# Changing a minibinder against a ribonuclease HI family protein

The target is a ribonuclease HI family protein from Lactobacillales.

Target sequence: MLNVNTDAAVKGNPGPAGIGILISGQTIHEQIARPLEGLWDNHQAEFEAILQAMQWLIDHNLTDQMVFLHSDSKTAVDLLHQGTTKNKDFQPYLQAIYELEEYFSYITIDWRSQRHNKGADHLARQALQRARKNK

Starting binder sequence: MSEAERKFKEEVIRIFKKYLGLRGPSLAALEAASPEDVRRLAELVAQGRFVTPRFRERVSRNALRELAAAAQ

Computed backbone of the complex, before any changes:
Amino acid sequence: MLNVNTDAAVKGNPGPAGIGILISGQTIHEQIARPLEGLWDNHQAEFEAILQAMQWLIDHNLTDQMVFLHSDSKTAVDLLHQGTTKNKDFQPYLQAIYELEEYFSYITIDWRSQRHNKGADHLARQALQRARKNK
Amino acid sequence: MSEAERKFKEEVIRIFKKYLGLRGPSLAALEAASPEDVRRLAELVAQGRFVTPRFRERVSRNALRELAAAAQ
């Protein structure tokens, strides 16, 4: 079983962005802070954090167990639960995330308040600082 | 660990096999999971809190009702 926490930090909207990913299990503890290239909408950056966390697990062969992914973006989680969106900027993210879900034995994507997502938030802010320095 | 926890896990596995066609790697993952993790998954599913459209299409109202009852 793996617990995954994701968050994004954006300066402005759109603006420079960073994502934070925490992965915790019995034998694995990974902290990922990644600056994003270009300018990002807040909600798209949250989707990107989820997508990159799932891809990281796939790339590391960590998909044959239960994965509990937590995001503090209620918008991203609600749209993933609905399965559709009228926003054409979000549709590609829903499709991409659903395609990656097929690699997992079990994955959940659910909401957590920011108070319970502080580690991922911290990593996202660190990544945002690097993104601003490099641009 | 306890007999009650083991029986609950077996009941969740029975429900998932009956309504969700649980087999292969997904069944193995659930069988290997701790009773606490199985309870957490069953509660999220019963509340409709996890979701991709594909898994939602496979989860029946009867599966949700049985999971909710087992979690109490």
């Amino acid at each position: 079983m793996l617990n995954v926490n994701t968050d994004a930090a954006v300066k402005g909207n759109p603006g420079p962005a960073g994502i934070g990913i925490l992965i915790s299990g019995q034998t694995i503890h990974e902290q990922i802070a990644r600056p994003l290239e270009g300018l990002w909408d807040n909600h798209q950056a949250e989707f990107e954090a989820i997508l990159q966390a799932m891809q990281w697990l796939i790339d590391h062969n960590l998909t044959d167990q239960m994965v509990f992914l937590h995001s503090d973006s209620k918008t991203a989680v609600d749209l993933l639960h609905q399965g559709t969106t009228k926003n054409k900027d979000f549709q590609p993210y829903l499709q991409a995330i659903y395609e990656l879900e097929e690699y997992f034995s079990y994955i959940t994507i659910d909401w957590r308040s920011q108070r319970h997502n502080k580690g991922a938030d911290h990593l996202a802010r660190q990544a945002l600082q690097r993104a601003r320095k490099n641009k | 660990m306890s007999e009650a926890e083991r029986k609950f896990k077996e009941e969740v596995i029975r429900i998932f096999k009956k309504y969700l066609g649980l087999r292969g790697p997904s069944l193995a993952a659930l069988e290997a999971a701790s009773p606490e993790d199985v309870r957490r998954l069953a509660e999220l599913v019963a509340q409709g809190r996890f979701v991709t459209p594909r898994f939602r299409e496979r989860v029946s109202r009867n599966a949700l009702r049985e999971l909710a009852a087992a979690a109490q």

Every structure and every verdict on binding here comes from prediction, not measurement.

## Round 1: Ala33 to Leu, Phe50 to Gln, Arg54 to Ile

Problem: What do these three changes in the binder's loops do?

Solution: Predicted binding is reduced. In the parent sequence, the best design so far, Phe50 rests against target Thr108, while Ala33 and Arg54 only graze the target. The variant cannot be placed reliably. Losing the aromatic contact may matter, but no single change can be blamed.

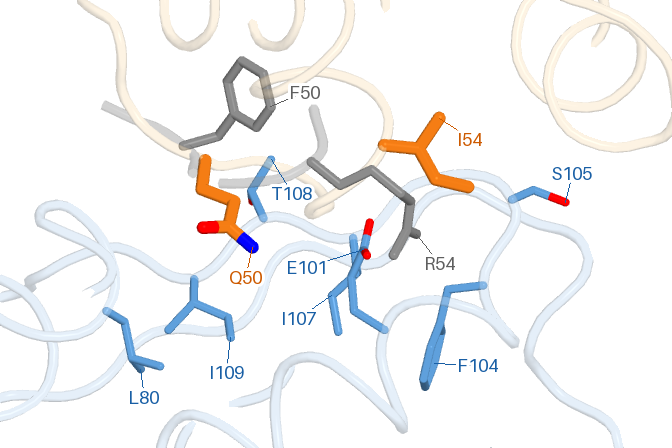
Phe50 to Gln and Arg54 to Ile, overlaid on the parent pose near target Glu101 and Thr108, with old side chains gray, new ones orange and target residues blue. Dashes in these pictures mark polar contacts in a single prediction; a bond that most other predictions lack is treated as absent in the text.

## Round 2: Leu41 to Ile

Problem: Can isoleucine stand in for leucine in the binder's third helix?

Solution: Predicted affinity is lower. Leu41 lies against target Met66 and Phe68, whereas the variant has no dependable binding position. Isoleucine branches closer to the backbone, which may fit this hydrophobic patch less well.

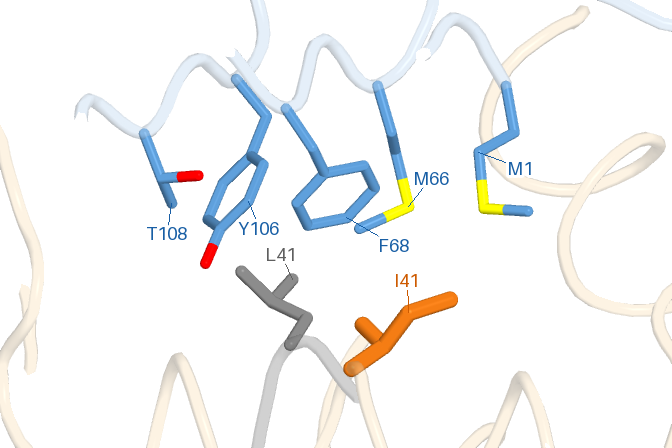
Leu41 to Ile beside target Met66, Phe68 and Tyr106.

## Round 3: Val12 to Thr

Problem: How does a polar threonine fare in the binder's first helix?

Solution: It is predicted to be harmful, and the docking becomes uncertain. Val12 has no consistent contact with the target, so the interface does not explain this result.

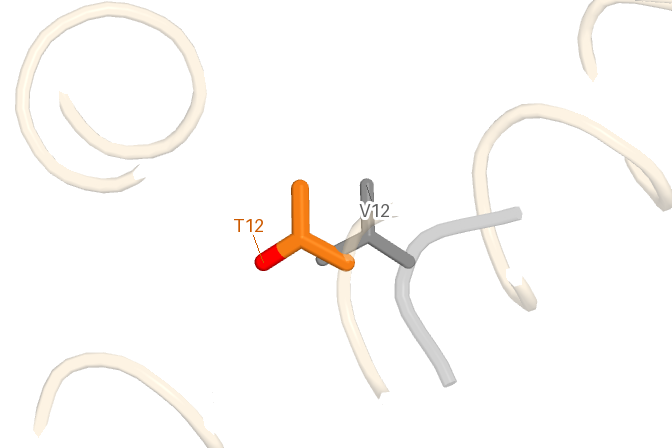
Val12 to Thr, with no target residue near enough to draw.

## Round 4: Pro25 to Arg

Problem: What happens when arginine replaces proline in the binder's second helix?

Solution: Predicted binding is improved, and the change is carried forward. Pro25 only brushes target Ser105, but Arg25 hydrogen-bonds to the backbone of target Glu102 and Tyr103. These bonds from its long side chain plausibly outweigh the lost packing between binder Thr52 and target Tyr98.

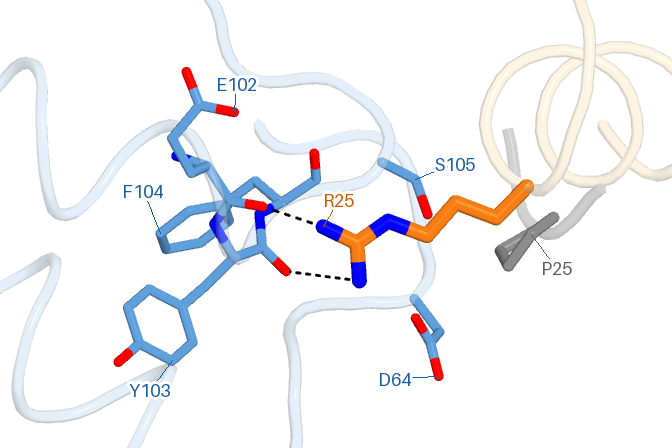
Pro25 to Arg near target Glu102, Tyr103 and Ser105.

## Round 5: Leu41 to Met

Problem: Does methionine suit position 41 in the third helix?

Solution: The variant is far less likely to bind, by the model. Leu41 now nestles against target Met66, Phe68 and Tyr106, and with methionine no convincing complex emerges. Both are hydrophobic, so leucine's shape appears to matter.

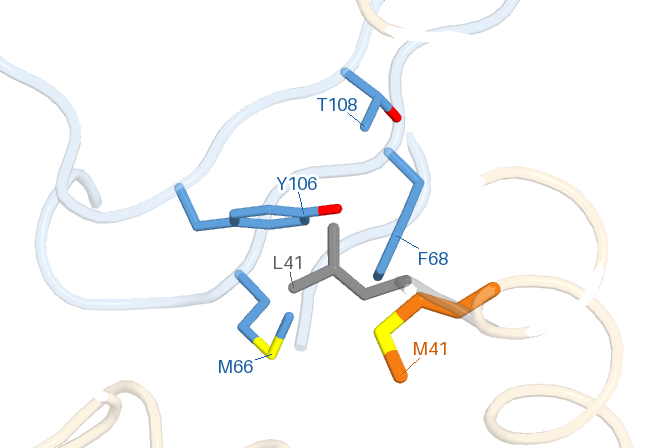
Leu41 to Met among target Met66, Phe68 and Tyr106.

## Round 6: Val51 to Arg

Problem: What follows from giving this binder loop position a long, charged side chain?

Solution: Predicted affinity is much lower. Val51 contacts target Leu80, Tyr98 and Ile109, and the variant has no settled placement. In this parent sequence, arginine may be hard to accommodate against those largely nonpolar residues.

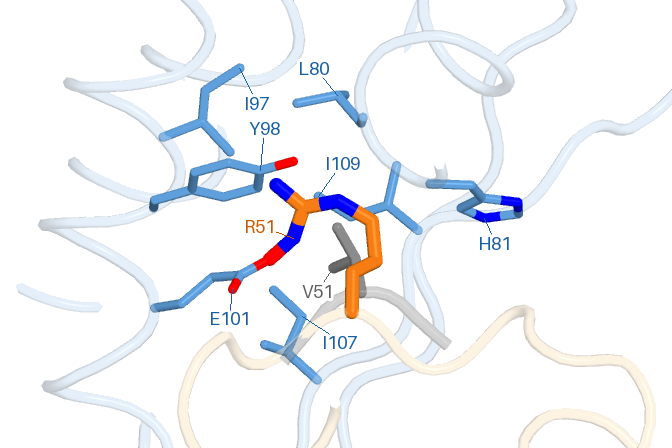
Val51 to Arg near target Leu80, Tyr98, Glu101 and Ile109.

## Round 7: Leu41 to Trp, Arg49 to His, Val51 to Lys

Problem: How do these changes to the third helix and following loop work together?

Solution: They are expected to reduce affinity greatly, and the model cannot position the binder with confidence. Tryptophan may crowd target Met66 and Phe68, histidine is unlikely to keep Arg49's salt bridge with target Asp110, and lysine puts charge where valine meets target Leu80. Their separate effects are unknown.

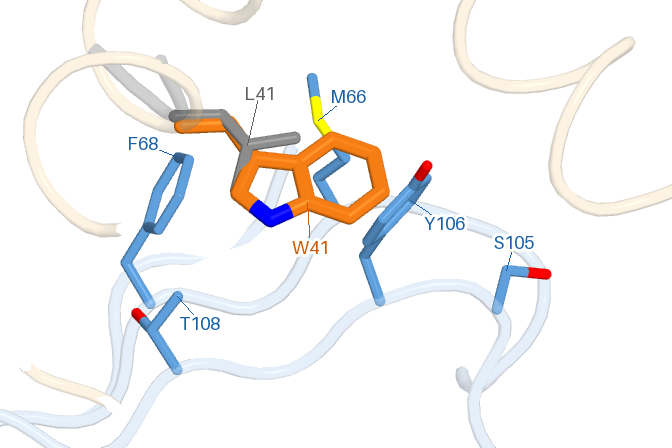
Leu41 to Trp, overlaid on the parent pose near target Met66, Phe68 and Tyr106.

## Round 8: Arg25 to Leu, Arg49 to Val, Phe55 to Glu

Problem: What if two binder arginines become hydrophobic and a loop phenylalanine becomes acidic?

Solution: Predicted binding is sharply reduced, with no trustworthy complex to inspect. Leucine cannot reproduce Arg25's bonds to the target backbone, valine cannot form a salt bridge with target Asp110, and glutamate lacks the ring that meets target Tyr106. Any of these could contribute.

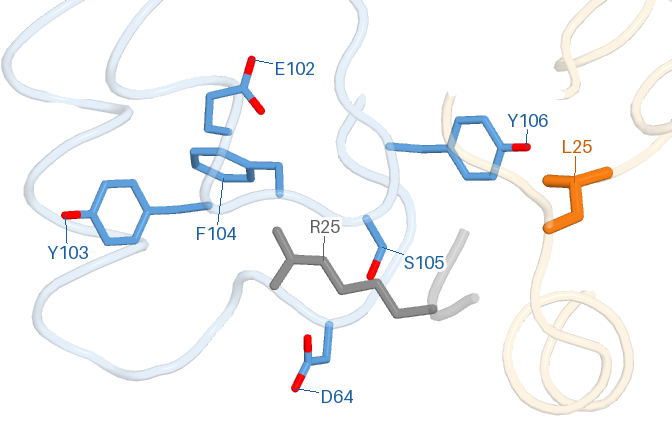
Arg25 to Leu, overlaid on the parent pose near target Asp64, Glu102 and Tyr103.

## Round 9: Arg40 to Leu

Problem: What does removing this positive charge from the third helix do?

Solution: The change is predicted to be very harmful, and the binder's placement becomes unclear. Although Arg40 sits near the like charge of target Arg112, it hydrogen-bonds to target Asn3 and His70 and leans on Phe68. Leucine's side chain cannot make those bonds, which probably outweigh any repulsion.

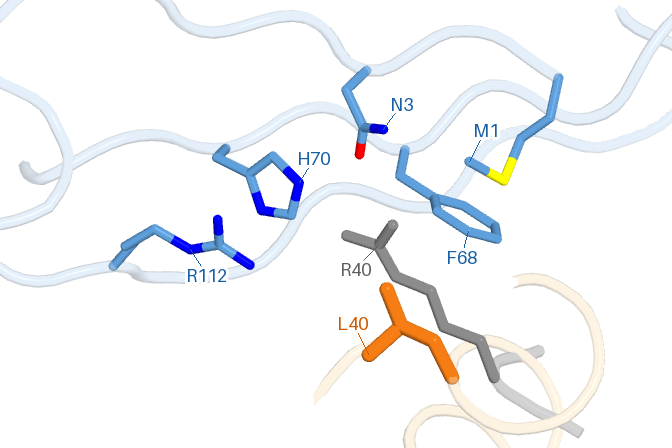
Arg40 to Leu beside target Asn3, Phe68, His70 and Arg112.

## Round 10: Arg49 to Lys, Pro53 to Arg, Phe55 to His

Problem: How does the binder respond to three changes within one loop?

Solution: It is less likely to bind, by the model. Arg49's salt bridge with target Asp110 gives way to a hydrogen bond from Lys49's backbone to target His81. Arg53, like the proline, only skims the target, and His55 keeps the contact with target Tyr106. Binder Leu44 gains contact with target Asp110, but binder Ser26 and Arg40 lose theirs with target Tyr106 and His70, respectively. The losses may dominate.

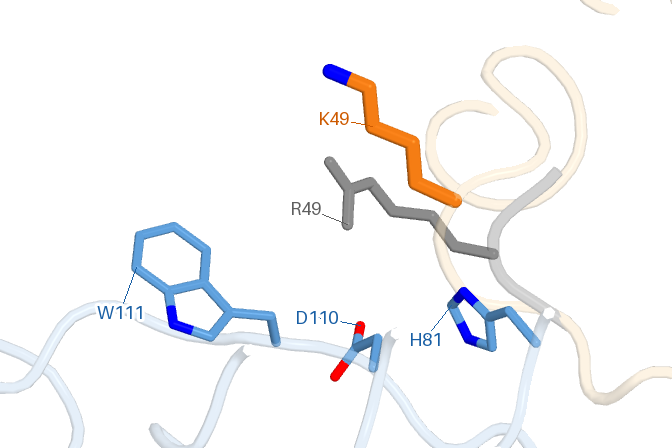
Arg49 to Lys near target His81, Asp110 and Trp111.

## Round 11: Leu30 to Ile

Problem: Are these isomers interchangeable in the binder's second helix?

Solution: Isoleucine is expected to reduce affinity, and it leaves the docking unresolved. Leu30 makes only glancing contact with target Met66 and Tyr106, so the contacts offer little explanation.

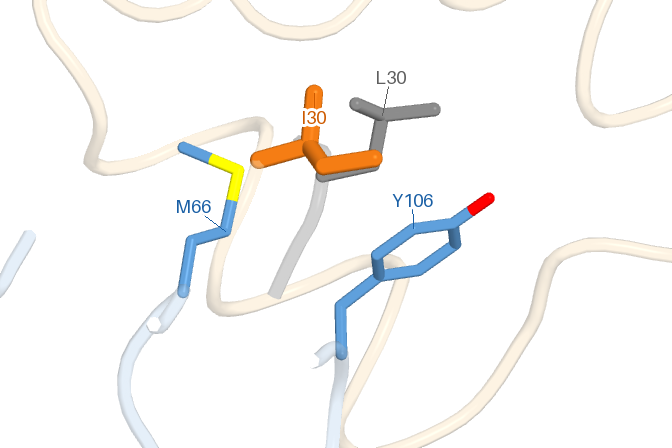
Leu30 to Ile beside target Met66 and Tyr106.

## Round 12: Arg25 to Glu

Problem: What does reversing this charge in the second helix do?

Solution: Predicted affinity is far lower, and no reliable complex is found. Glutamate's side chain cannot donate the hydrogen bonds that arginine makes to the backbone of target Glu102 and Tyr103. Nearby target Asp64 may also repel it.

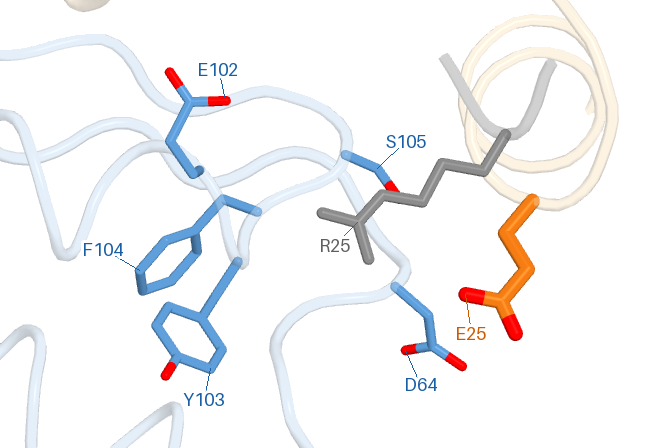
Arg25 to Glu near target Asp64, Glu102 and Tyr103.

## Round 13: Ala29 to Ile

Problem: How does a larger hydrophobic residue fare at this second-helix position?

Solution: It is predicted to be helpful, and Ile29 joins the parent sequence. Alanine scarcely reaches target Ser105 and Tyr106, while isoleucine fits against target Asp64, Gln65 and Tyr106, probably filling spare room. Binder Pro53 and Arg54 also gain contacts with target Gly83 and Glu102, respectively, though binder Phe55 loses its packing against target Tyr106.

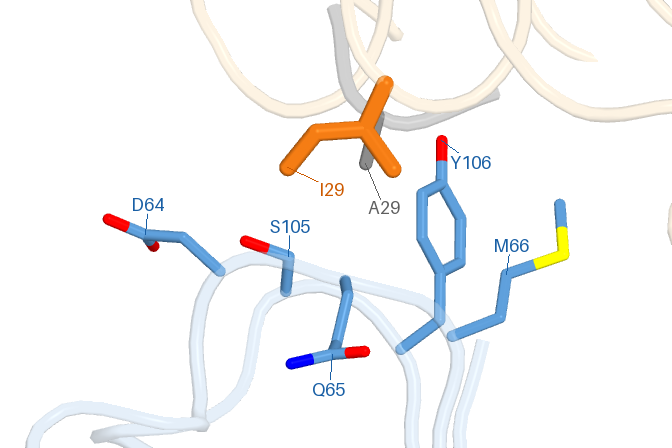
Ala29 to Ile beside target Asp64, Gln65 and Tyr106.

## Round 14: Leu22 to Val, Phe50 to Leu, Val51 to Arg

Problem: What happens when arginine at 51 comes with two smaller hydrophobic loop residues?

Solution: Predicted binding is greatly improved, and all three changes are kept. Val51 now only brushes target His81. Arg51 instead lies along target Leu80, Glu101, Ile107 and Ile109, forms a salt bridge with Glu101 and hydrogen-bonds to Leu80's backbone. The backbones of binder Arg51 and Arg49 also pair with target strand residues Ile107 and Ile109, respectively.

Val22, like the leucine before it, grazes target Tyr106. Leu50 gives up Phe50's packing against target Asp110, which binder Leu44 now contacts, and binder Thr52 lets go of target Glu101.

Arginine alone is predicted to be very harmful in round 6, so its value appears to depend on context. The smaller Leu50 may let the loop settle against the strand, but Val22 or the inherited Ile29 could also matter.

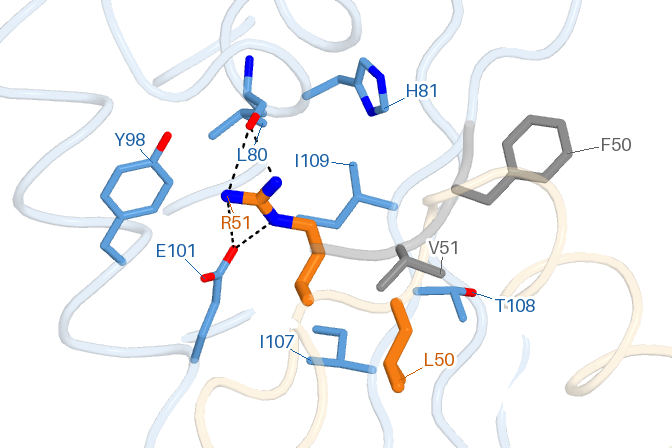
Val51 to Arg and Phe50 to Leu near target Leu80, Glu101, Ile107 and Ile109, with the old binder overlaid on the new pose.

## Round 15: Arg25 to Glu, Ile29 to Thr, Arg40 to Gln

Problem: What do these changes across the second and third helices do?

Solution: The design is far less likely to bind, by the model. Arg25 now forms a salt bridge with target Asp64, where Glu25 faces a like charge. Thr29 keeps contact with target Gln65 and Tyr106 but loses Asp64, and Gln40 keeps target Phe68 but loses the bond to Asn3. Binder Arg49's backbone pairing with target Ile109 also disappears. These costs probably add up.

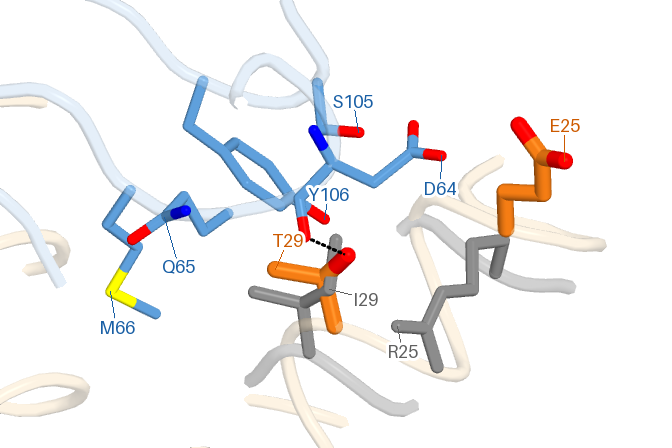
Ile29 to Thr and Arg25 to Glu near target Asp64, Gln65 and Tyr106.

## Round 16: Leu50 to His

Problem: Does a polar ring suit this binder loop position?

Solution: Predicted affinity is lower. Both residues touch target Ile107 and Thr108 only lightly, so the effect may be indirect. Binder Arg51 loses its packing against target Leu80, and binder Thr52 its bond to target Ser105. New contacts from binder Thr52 and Arg56 apparently do not compensate.

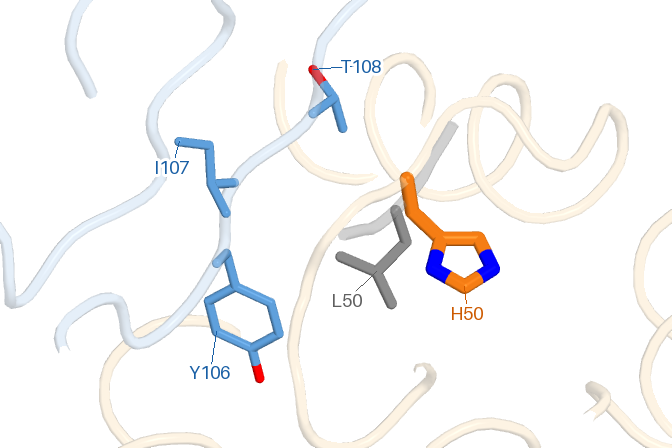
Leu50 to His beside target Tyr106, Ile107 and Thr108.

## Round 17: Pro53 to Ile

Problem: What comes of exchanging this loop's proline for isoleucine?

Solution: Predicted binding is reduced. Pro53 sits against target Glu101 and Glu102, whereas Ile53 meets target Tyr98, as binder Arg56 now does too. Proline's rigid ring may help hold the loop in a favorable shape.

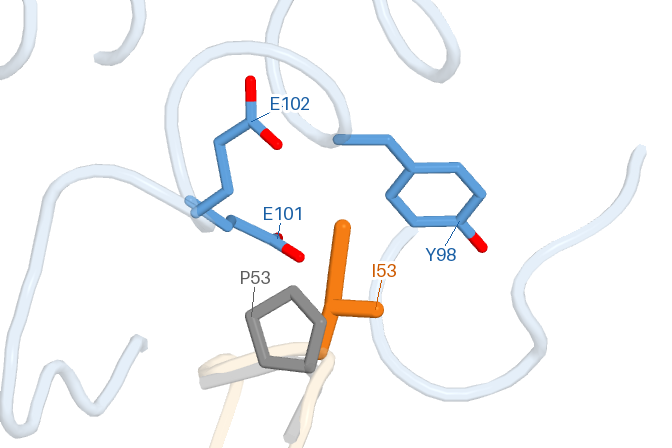
Pro53 to Ile near target Tyr98, Glu101 and Glu102.

## Round 18: Ile29 to Ser, Arg40 to His, Phe55 to Tyr

Problem: How do two shorter helix side chains and an added loop hydroxyl fare?

Solution: Together they are predicted to be very harmful, leaving the binder's position in doubt. Serine lacks Ile29's bulk against target Asp64, Gln65 and Tyr106, histidine may not reach target Asn3, and tyrosine adds polarity at the contact with target Tyr106. The round does not separate these effects.

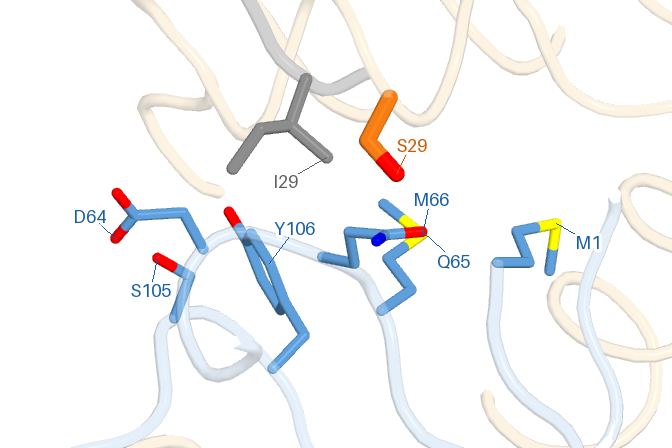
Ile29 to Ser near target Asp64, Gln65 and Tyr106.

## The final design

The best design is that of round 14, carrying Leu22 to Val, Pro25 to Arg, Ala29 to Ile, Phe50 to Leu and Val51 to Arg. Its predicted affinity is far higher than the starting binder's, and its interface is modelled with confidence.

Final binder sequence: MSEAERKFKEEVIRIFKKYLGVRGRSLAILEAASPEDVRRLAELVAQGRLRTPRFRERVSRNALRELAAAAQ

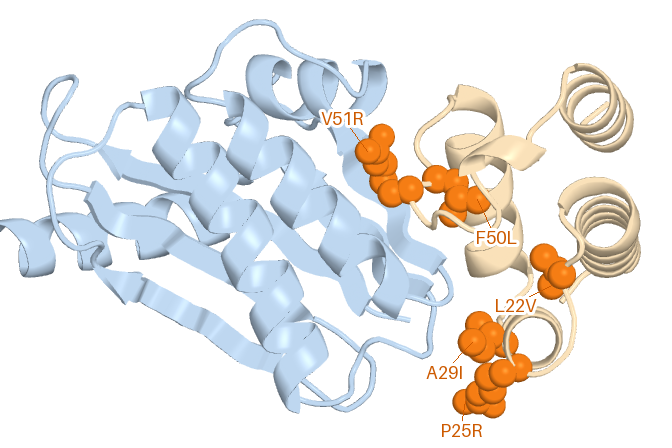
The whole final complex, with the target pale blue, the binder pale orange and the side chains that differ from the start as orange spheres.

## What does this target want from a binder?

On the binder's helices, the predictions favor close hydrophobic packing flanked by arginines. Leu41 covers target Met66, Phe68 and Tyr106, and Ile29 supplies bulk beside target Asp64, Gln65 and Tyr106. Arg25 pairs with target Asp64, while Arg40 bonds to target Asn3.

They also favor a loop whose backbone pairs with the target strand at Ile107 and Ile109. Binder Arg49 forms a salt bridge with target Asp110, and binder Arg51 and Arg56 do so with target Glu101. In this loop, leucine is preferred to histidine at 50 and proline to isoleucine at 53, while Phe55 rests on target Tyr106.

The predictions disfavor an acid at binder position 25, leucine at 40, and even conservative replacements of Leu30 or Leu41. Arg51 is favored only in the company of Val22, Ile29 and Leu50, so it is best carried over with them.